# Side-chain replacements in a minibinder against the thioesterase THEM4

The target was the acyl-coenzyme A thioesterase THEM4 from Caulobacteraceae, possibly a single domain of the full protein. Its binding site comprised a β-strand, a neighbouring helix and the loops around them.

Target sequence: MTAARDHVERTPVGDGVRLCASCIPRGRCRLGIGGEGLDADGVAHFHLVCDDGHEGGPGVAHGGWTAAVLDEMLGSVALLHKRLTVTKSLTVEFLRPVPINQPLRGRSWNERIEGHRWHNVGEITLAATGALLGRAAGVFSERDPSHFQRHQDWLAAQIGKAED

Starting minibinder, 67 residues: VSLLEAIIFEFLDEFDFIIENATLTITPSDDDDDDDPDDLTITATLTQDYRDENGNPRRRTKTGTFN

A model of the two together, with the target as the first chain:
């Protein structure tokens, strides 16, 4: 527990969202995700905007953007509780087209935990009207930080060999 | 997320740029939590309900496998 909490708390944050390595220099998520954190009922809330770099058709987000954002939102449920998970499966429903450059809202939460597996769900809505645009359900397998660190160490060793 | 993101974008790139009334399912081929993620084979399935040119309800499905 303490090691997992320390890892999550040290991750750089931009616009309320933990940043991956490629997003740290820009100070915000490349997918346009901003977070507001957990509410009193344990529901995670997000501010979302799909910029035109992820346009799939005229004025519409690429379906890949919608799915990637839902995966991140669902995975963040455990992270907001200082627990680390990896995606095991994801099901996404594309209900209506997602507009680019419009304010959207994300919500995600845990429905149940079975052993080390978190069953999380989430939705993307249009901020102006509350219209439901997409939703997802996924299974996320909990990992401790030593597992993640061992993988990072292995990867660094592989890259170092290739650059000799 | 970045490998899953790339797979999702590549898999969906062949569909109409406006996706609605569709369901995407992504599963690794290995259900064991203890397995090394470097060995992943990922299966993606998209199912979409649409109406044909005569207005009749139809369903189509695409499946892809990624290593």
């Amino acid at each position: 527990m303490t090691a997992a909490r320390d890892h999550v708390e040290r991750t750089p944050v931009g616009d309320g969202v933990r940043l991956c390595a490629s997003c740290i220099p820009r100070g915000r998520c490349r997918l346009g995700i901003g977070g507001e954190g957990l509410d009193a009922d344990g529901v995670a809330h997000f501010h979302l905007v799909c910029d035109d770099g992820h346009e799939g058709g005229p004025g519409v987000a690429h379906g890949g953007w919608t799915a990637a954002v839902l995966d991140e939102m669902l995975g963040s449920v455990a992270l907001l509780h200082k627990r680390l998970t990896v995606t095991k499966s994801l099901t996404v429903e594309f209900l209506r087209p997602v507009p680019i450059n419009q304010p959207l809202r994300g919500r995600s939460w845990n429905e149940r935990i079975e052993g080390h597996r978190w069953h999380n769900v989430g939705e993307i809505t249009l901020a102006a009207t509350g219209a439901l645009l997409g939703r997802a359900a996924g299974v996320f397998s909990e990992r401790d930080p030593s597992h993640f660190q061992r993988h990072q160490d292995w990867l660094a060793a592989q890259i170092g060999k290739a650059e000799d | 997320v970045s490998l899953l993101e790339a797979i999702i974008f590549e898999f969906l790139d062949e569909f109409d740029f406006i996706i609605e009334n569709a369901t995407l399912t992504i599963t690794p081929s290995d259900d064991d939590d203890d397995d090394d993620p470097d060995d992943l084979t990922i299966t993606a399935t998209l199912t979409q309900d649409y109406r044909d040119e005569n207005g009749n309800p139809r369903r189509r499905t695409k499946t892809g496998t990624f290593n």

All structures and binding outcomes described here came from prediction, and none was measured.

In the starting model, the binder's first helix lay against target residues H62 to A68, while its first strand formed backbone hydrogen bonds with target L90, V92 and F94. Each variant was built on the best design so far, called the reference, and compared with it. Replacements were carried forward only when a variant came out ahead.

## N21E

N21E underperformed the starting design in silico. In the binder's first strand, N21 had paired its backbone with target F94, whereas the variant could not be placed reliably. Glutamate can make the same backbone bond, so its charge or length may have been responsible.

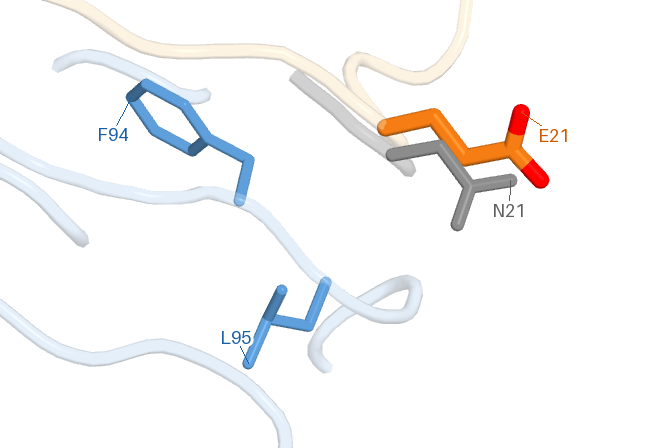
N21E near target F94 and L95, with the old side chain in gray, the new one in orange and target residues in blue. Dashes in these pictures mark polar contacts in a single prediction; the description keeps to bonds found in a majority of the models.

## L12F

L12F left predicted affinity about the same and was not kept. Leucine in the binder's first helix had rested on target G63. Phenylalanine also reached target H62, G64 and F94 and made a hydrogen bond to H62 involving the backbone, while binder D38 lost contact with target W154. A wider local footprint did not by itself improve the design.

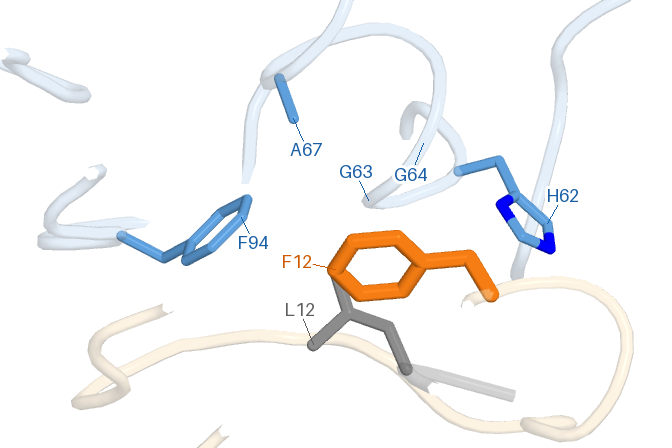
L12F beside target H62, G63, G64, A67 and F94.

## F9G and F17W

Together, F9G and F17W came out far behind in the prediction. The binder's helical F9 had covered target H62, G64 and W65, while its loop residue F17 had no consistent contact. The variant had no dependable binding mode. Glycine removes the ring and tends to destabilize helices, making it a plausible cause, but the two effects were not separated.

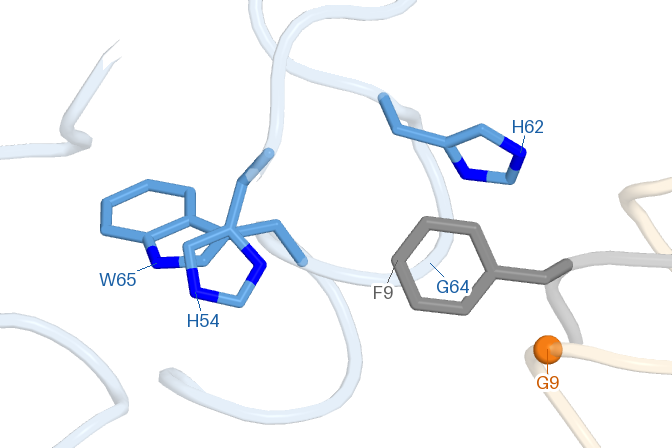
F9G with target H54, H62, G64 and W65.

## A22V

Predicted affinity was far lower with A22V. Binder A22, in the first strand, had both hydrogen-bonded to the backbone of target F94 and nestled against that residue. With valine, no convincing complex emerged. Valine generally suits strands, so the likelier problem was insufficient room for a branched side chain.

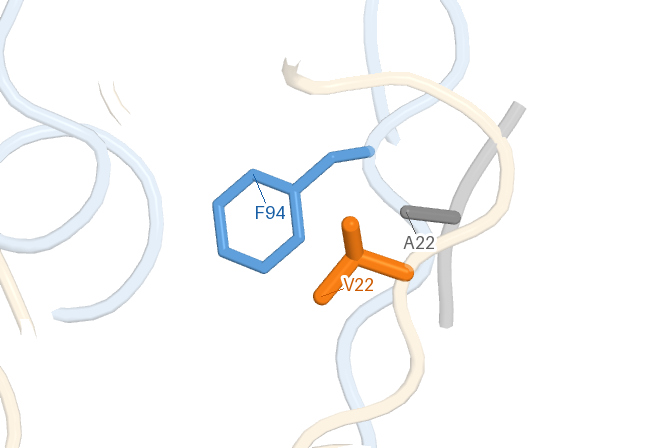
A22V against target F94.

## L46E

L46E underperformed by a wide margin in silico. L46, in the binder's second strand, had only grazed target F94, yet the variant's placement became uncertain. The leucine may have supported the binder's own hydrophobic core, where a charge would be costly to bury.

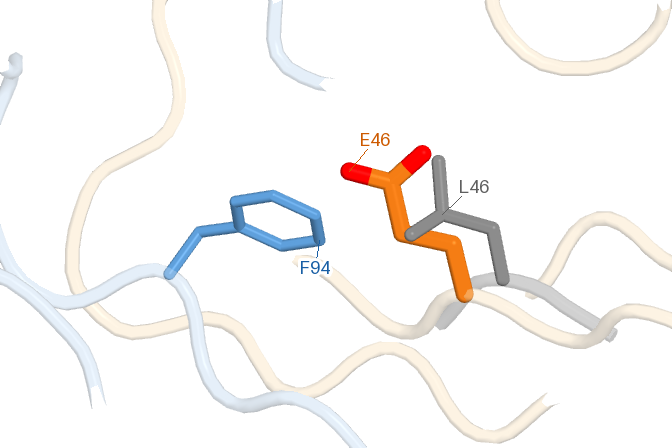
L46E near target F94, with the variant laid onto the earlier design's pose.

## D32Y

D32Y came out ahead in the prediction and became the reference. The binder's loop aspartate had made a hydrogen bond with target K88 involving the backbone, whereas tyrosine only brushed that residue. Nearby, binder D34 gained a salt bridge and a hydrogen bond to target R143. The benefit may therefore have come from rearranging this very acidic loop.

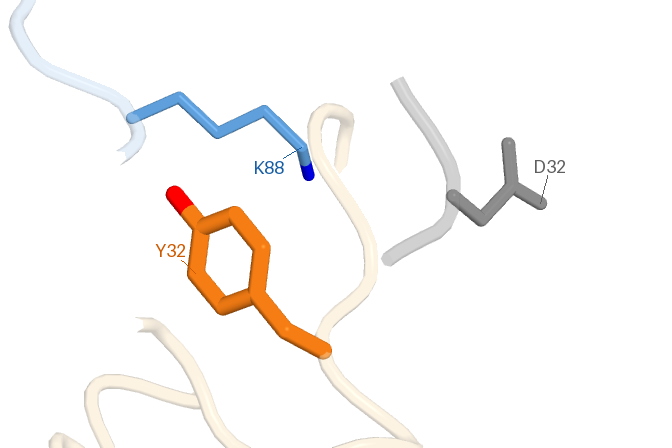
D32Y near target K88, with the old binder laid onto the new pose.

## P28V

P28V outperformed the reference in silico and was carried forward with D32Y. Proline in the binder's first strand had leaned on target K88. Valine kept that contact and added a backbone-to-backbone hydrogen bond. Proline lacks an amide hydrogen and fits poorly in regular strands, so its replacement probably let the strand pairing extend. Elsewhere, binder P37 met target W154, and binder D34 lost its links to target R143.

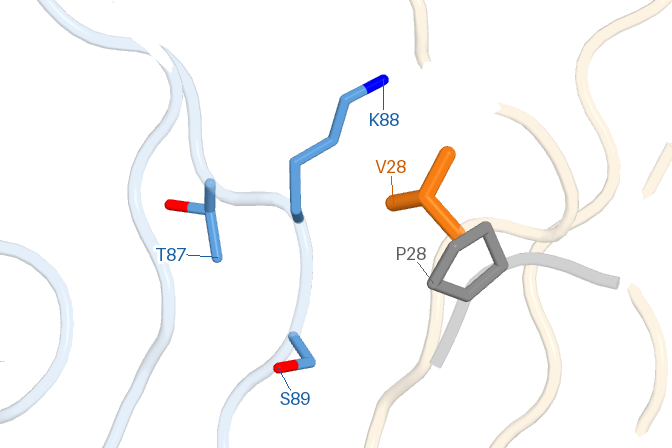
P28V alongside target T87, K88 and S89.

## D33N

D33N finished level with the reference in the prediction. Binder D33 had formed a salt bridge with target R117 in the starting design, but this loop residue no longer had a stable partner, and asparagine found none. An added hydrogen bond between binder V28 and target K88 brought no evident benefit.

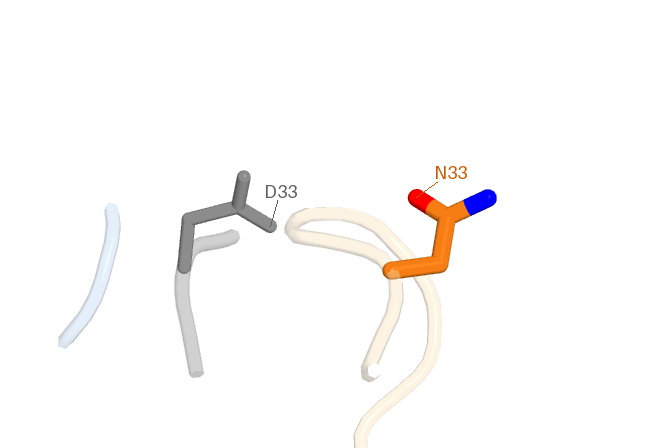
D33N, with the old binder laid onto the new pose and no target residue close enough to draw.

## D33E

With D33E, predicted affinity was essentially unchanged. The longer acidic side chain did not engage the target either, and a new contact between binder F17 and target G57 made no apparent difference.

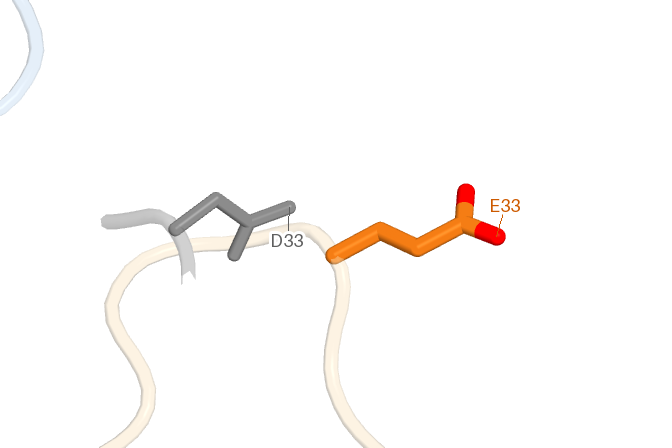
D33E, with the old binder superimposed on the new pose and no target residue in drawing range.

## V1A

V1A neither gained nor lost ground in silico. The binder's first residue had only skimmed target R30, and alanine had no lasting contact. So marginal an interaction apparently contributed little.

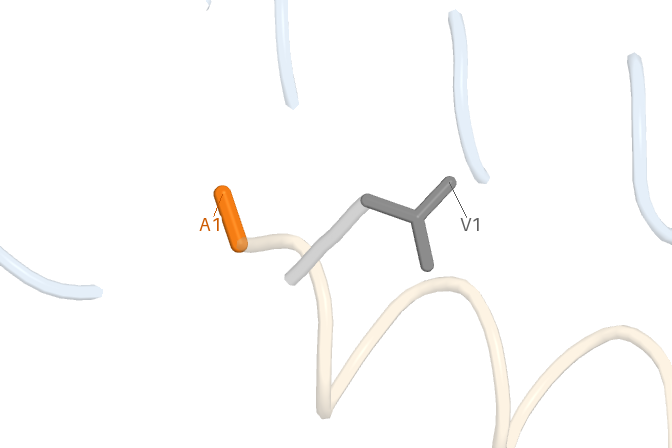
V1A, with the old binder laid onto the new pose and no target residue near enough to show.

## F9N

F9N lowered predicted affinity. In the reference, the binder's phenylalanine lay against target H54, G64 and W65, while asparagine made only glancing contact with target H62, G64 and W65. A broad ring can cover a glycine-containing surface and meet its aromatic neighbours, which a small polar amide probably could not do. A new hydrogen bond between binder T25 and target T91 did not compensate.

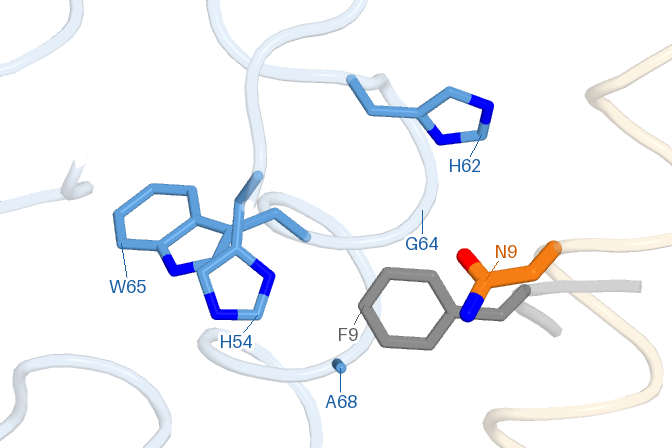
F9N facing target H54, H62, G64, W65 and A68.

## E20V

Predicted affinity was higher with E20V, which joined D32Y and P28V in the reference. At this binder loop position, both residues lay against target R96 and P97. Valine may have better suited the proline ring and the nonpolar stem of the arginine.

Other contacts shifted too, leaving the cause uncertain. Binder D30 gained a salt bridge to target K88, and binder I18 left target P97. Binder E5 lost its salt bridge to target R30 and approached the target's acidic D71 and E72.

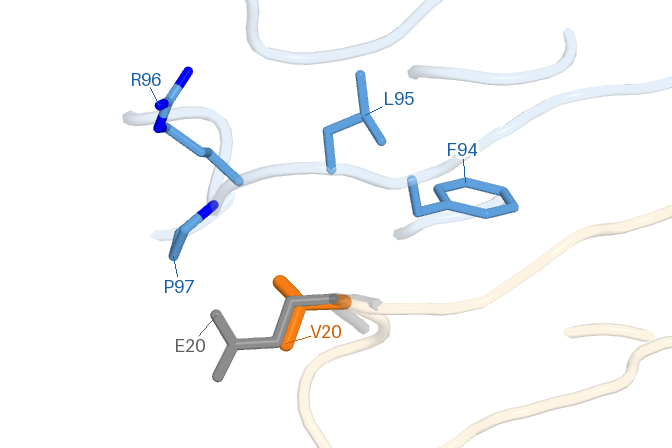
E20V with target F94, L95, R96 and P97.

## A22R

A22R fell far behind the reference in the prediction. The binder's alanine had fitted against target F94 and paired with its backbone, but the arginine variant had no well-defined position on the target. As with valine, crowding was the likely explanation, here perhaps compounded by charge.

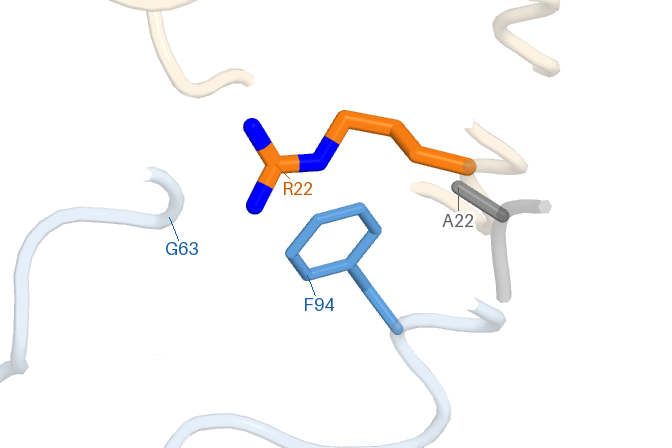
A22R near target G63 and F94.

## L12F and I26V

The combination of L12F and I26V outperformed the reference in silico, and both were retained. Binder F12 extended leucine's contact with target G63 to G64 and F94. In the binder's strand, V26 preserved the backbone bond that isoleucine had made with target L90. Binder V1 and F9 also gained contact with target L31, and binder E5 with target D71, while F9 lost target H62.

L12F alone had been neutral in the starting design, and I26V was never tested alone. The gain could thus have reflected the smaller strand residue, the pair together, or a better fit of F12 after the intervening replacements.

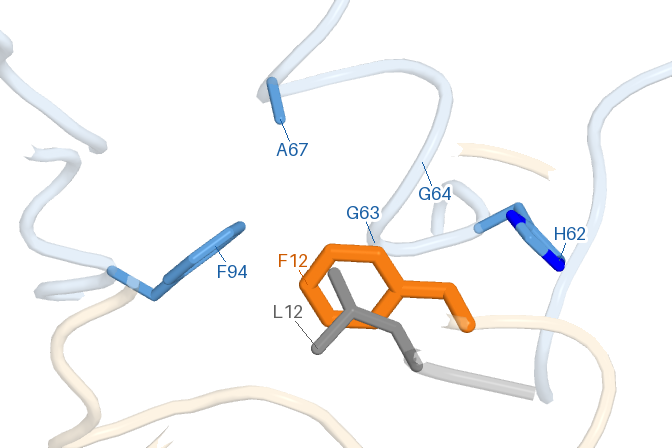
L12F in the double variant, with target H62, G63, G64, A67 and F94.

## L4H

L4H gave a far lower predicted affinity. In the binder's first helix, histidine touched target T87 just as leucine had. Binder V1 and E5 lost contact with target L31 and D71, respectively, while binder I8, F12 and D38 gained target G64, H62 and W154. These exchanges did not clearly explain so large a loss. A polar ring may have been a poor substitute for leucine's nonpolar surface.

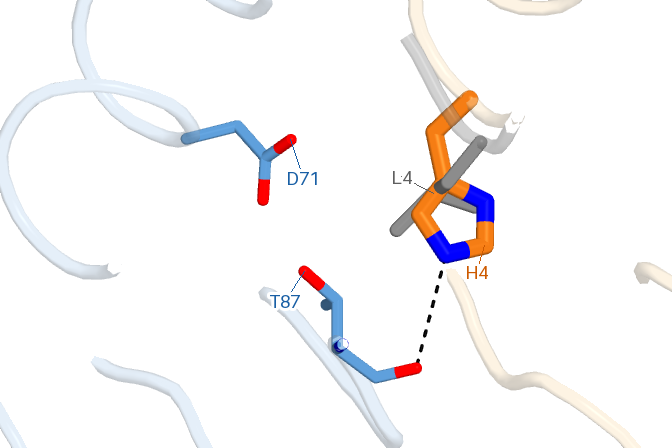
L4H near target D71 and T87.

## D33G

D33G performed about as well as the reference in silico. Neither residue held a contact with the target, although binder V1 gained one with target R30. As with asparagine and glutamate, this loop position appeared indifferent to the replacement.

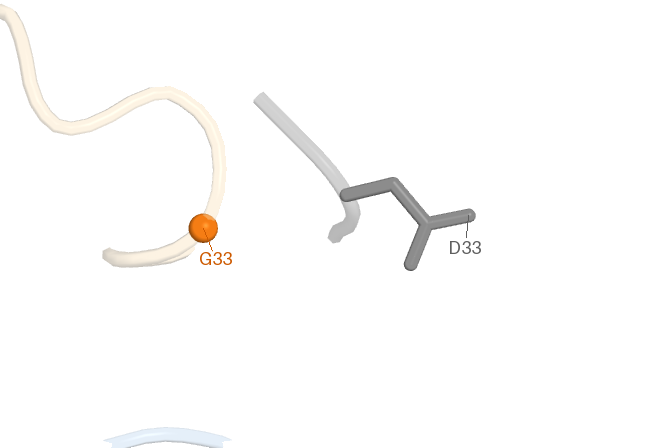
D33G, with the old binder laid onto the new pose and no target residue close enough to appear.

## A22I and L46I

The variant carrying A22I and L46I came out far behind in the prediction. Binder A22 and L46 had both pressed on target F94 from their respective strands, and the variant could not be docked with any certainty. Crowding at position 22 would agree with the valine and arginine results, but a contribution from L46I could not be excluded.

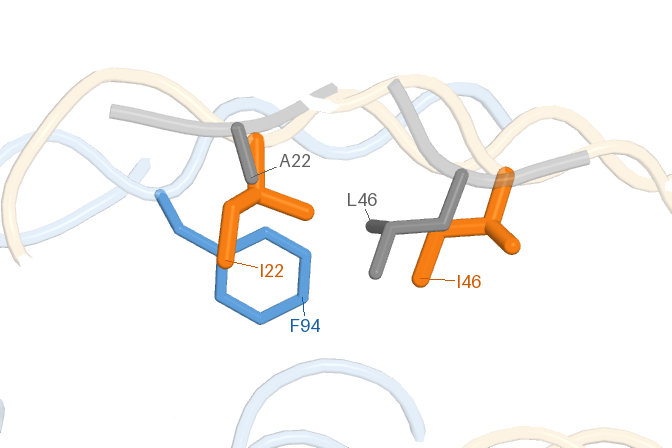
A22I and L46I around target F94.

## L3K

L3K made no appreciable difference to predicted affinity. Neither residue at this binder helix position consistently met the target, which probably explained why a charge was tolerated next to the sensitive L4. Binder V1 and P37 picked up contacts with target R30 and H151, respectively.

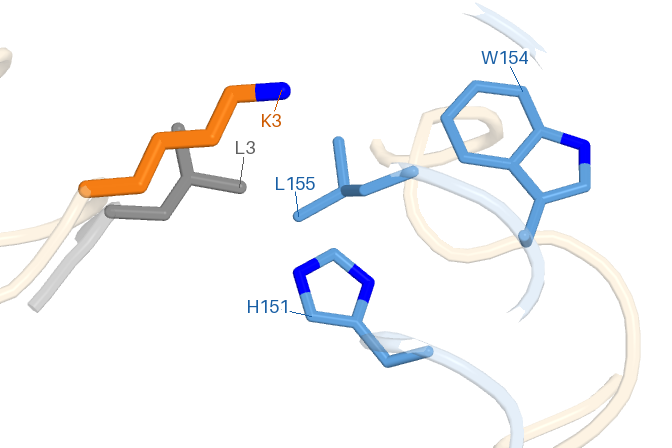
L3K with target H151, W154 and L155.

## D35G

D35G was on a par with the reference in silico and was not adopted. The binder's loop aspartate had lain at the fringe of target R150, and glycine had no persistent contact. Binder V1 again met target R30. The aspartate appeared dispensable.

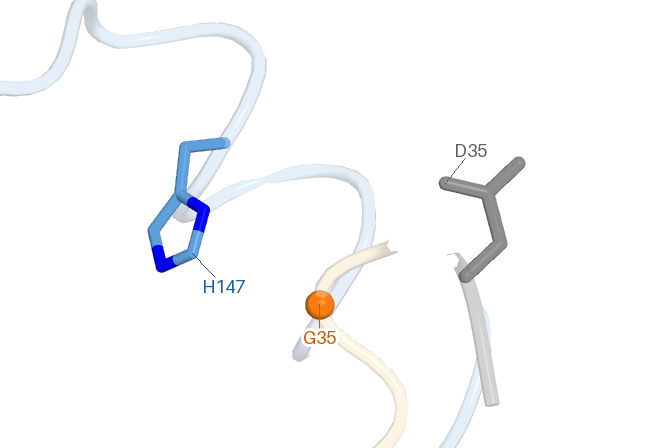
D35G near target H147, with the old binder laid onto the new pose.

## The resulting design

The best design combined L12F, E20V, I26V, P28V and D32Y. It came out far ahead of the start in the prediction, with a confidently modelled interface.

Final sequence: VSLLEAIIFEFFDEFDFIIVNATLTVTVSDDYDDDDPDDLTITATLTQDYRDENGNPRRRTKTGTFN

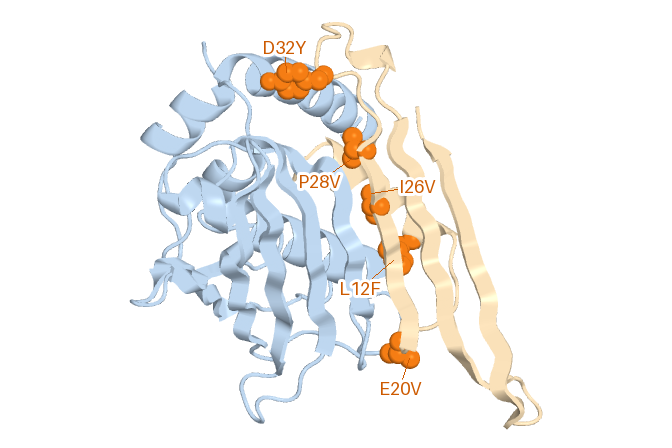
The whole final complex, with the target in pale blue, the binder in pale orange and side chains that differ from the start as orange spheres.

## What the predictions favored

The predictions favored a binder strand paired along the target's strand, with binder N21 and A22 bonded to target F94, L24 to target V92, V26 to target L90 and V28 to target K88. At binder position 28, valine was preferred to proline, probably because it could extend this pairing.

Target F94 was the centre of a hydrophobic cluster formed by binder F12, I19, A22, L24 and L46. Position 22 appeared to need a small side chain, since every variant that enlarged it fell far behind. On the binder's helix, the predictions favored an aromatic ring at position 9, over target G64 and W65, and leucine at position 4, against target T87. In the binder's loops, V20 beside target R96 and P97 and Y32 beside target R143 were preferred to the original acidic residues. F12 and V26 were shown to help only as a pair.

The changes to avoid in the binder, by these predictions, were added bulk at position 22, a small residue at 9, histidine at 4, and glutamate at 21 or 46. Positions 1, 3, 33 and 35 tolerated the replacements tried but offered no predicted gain.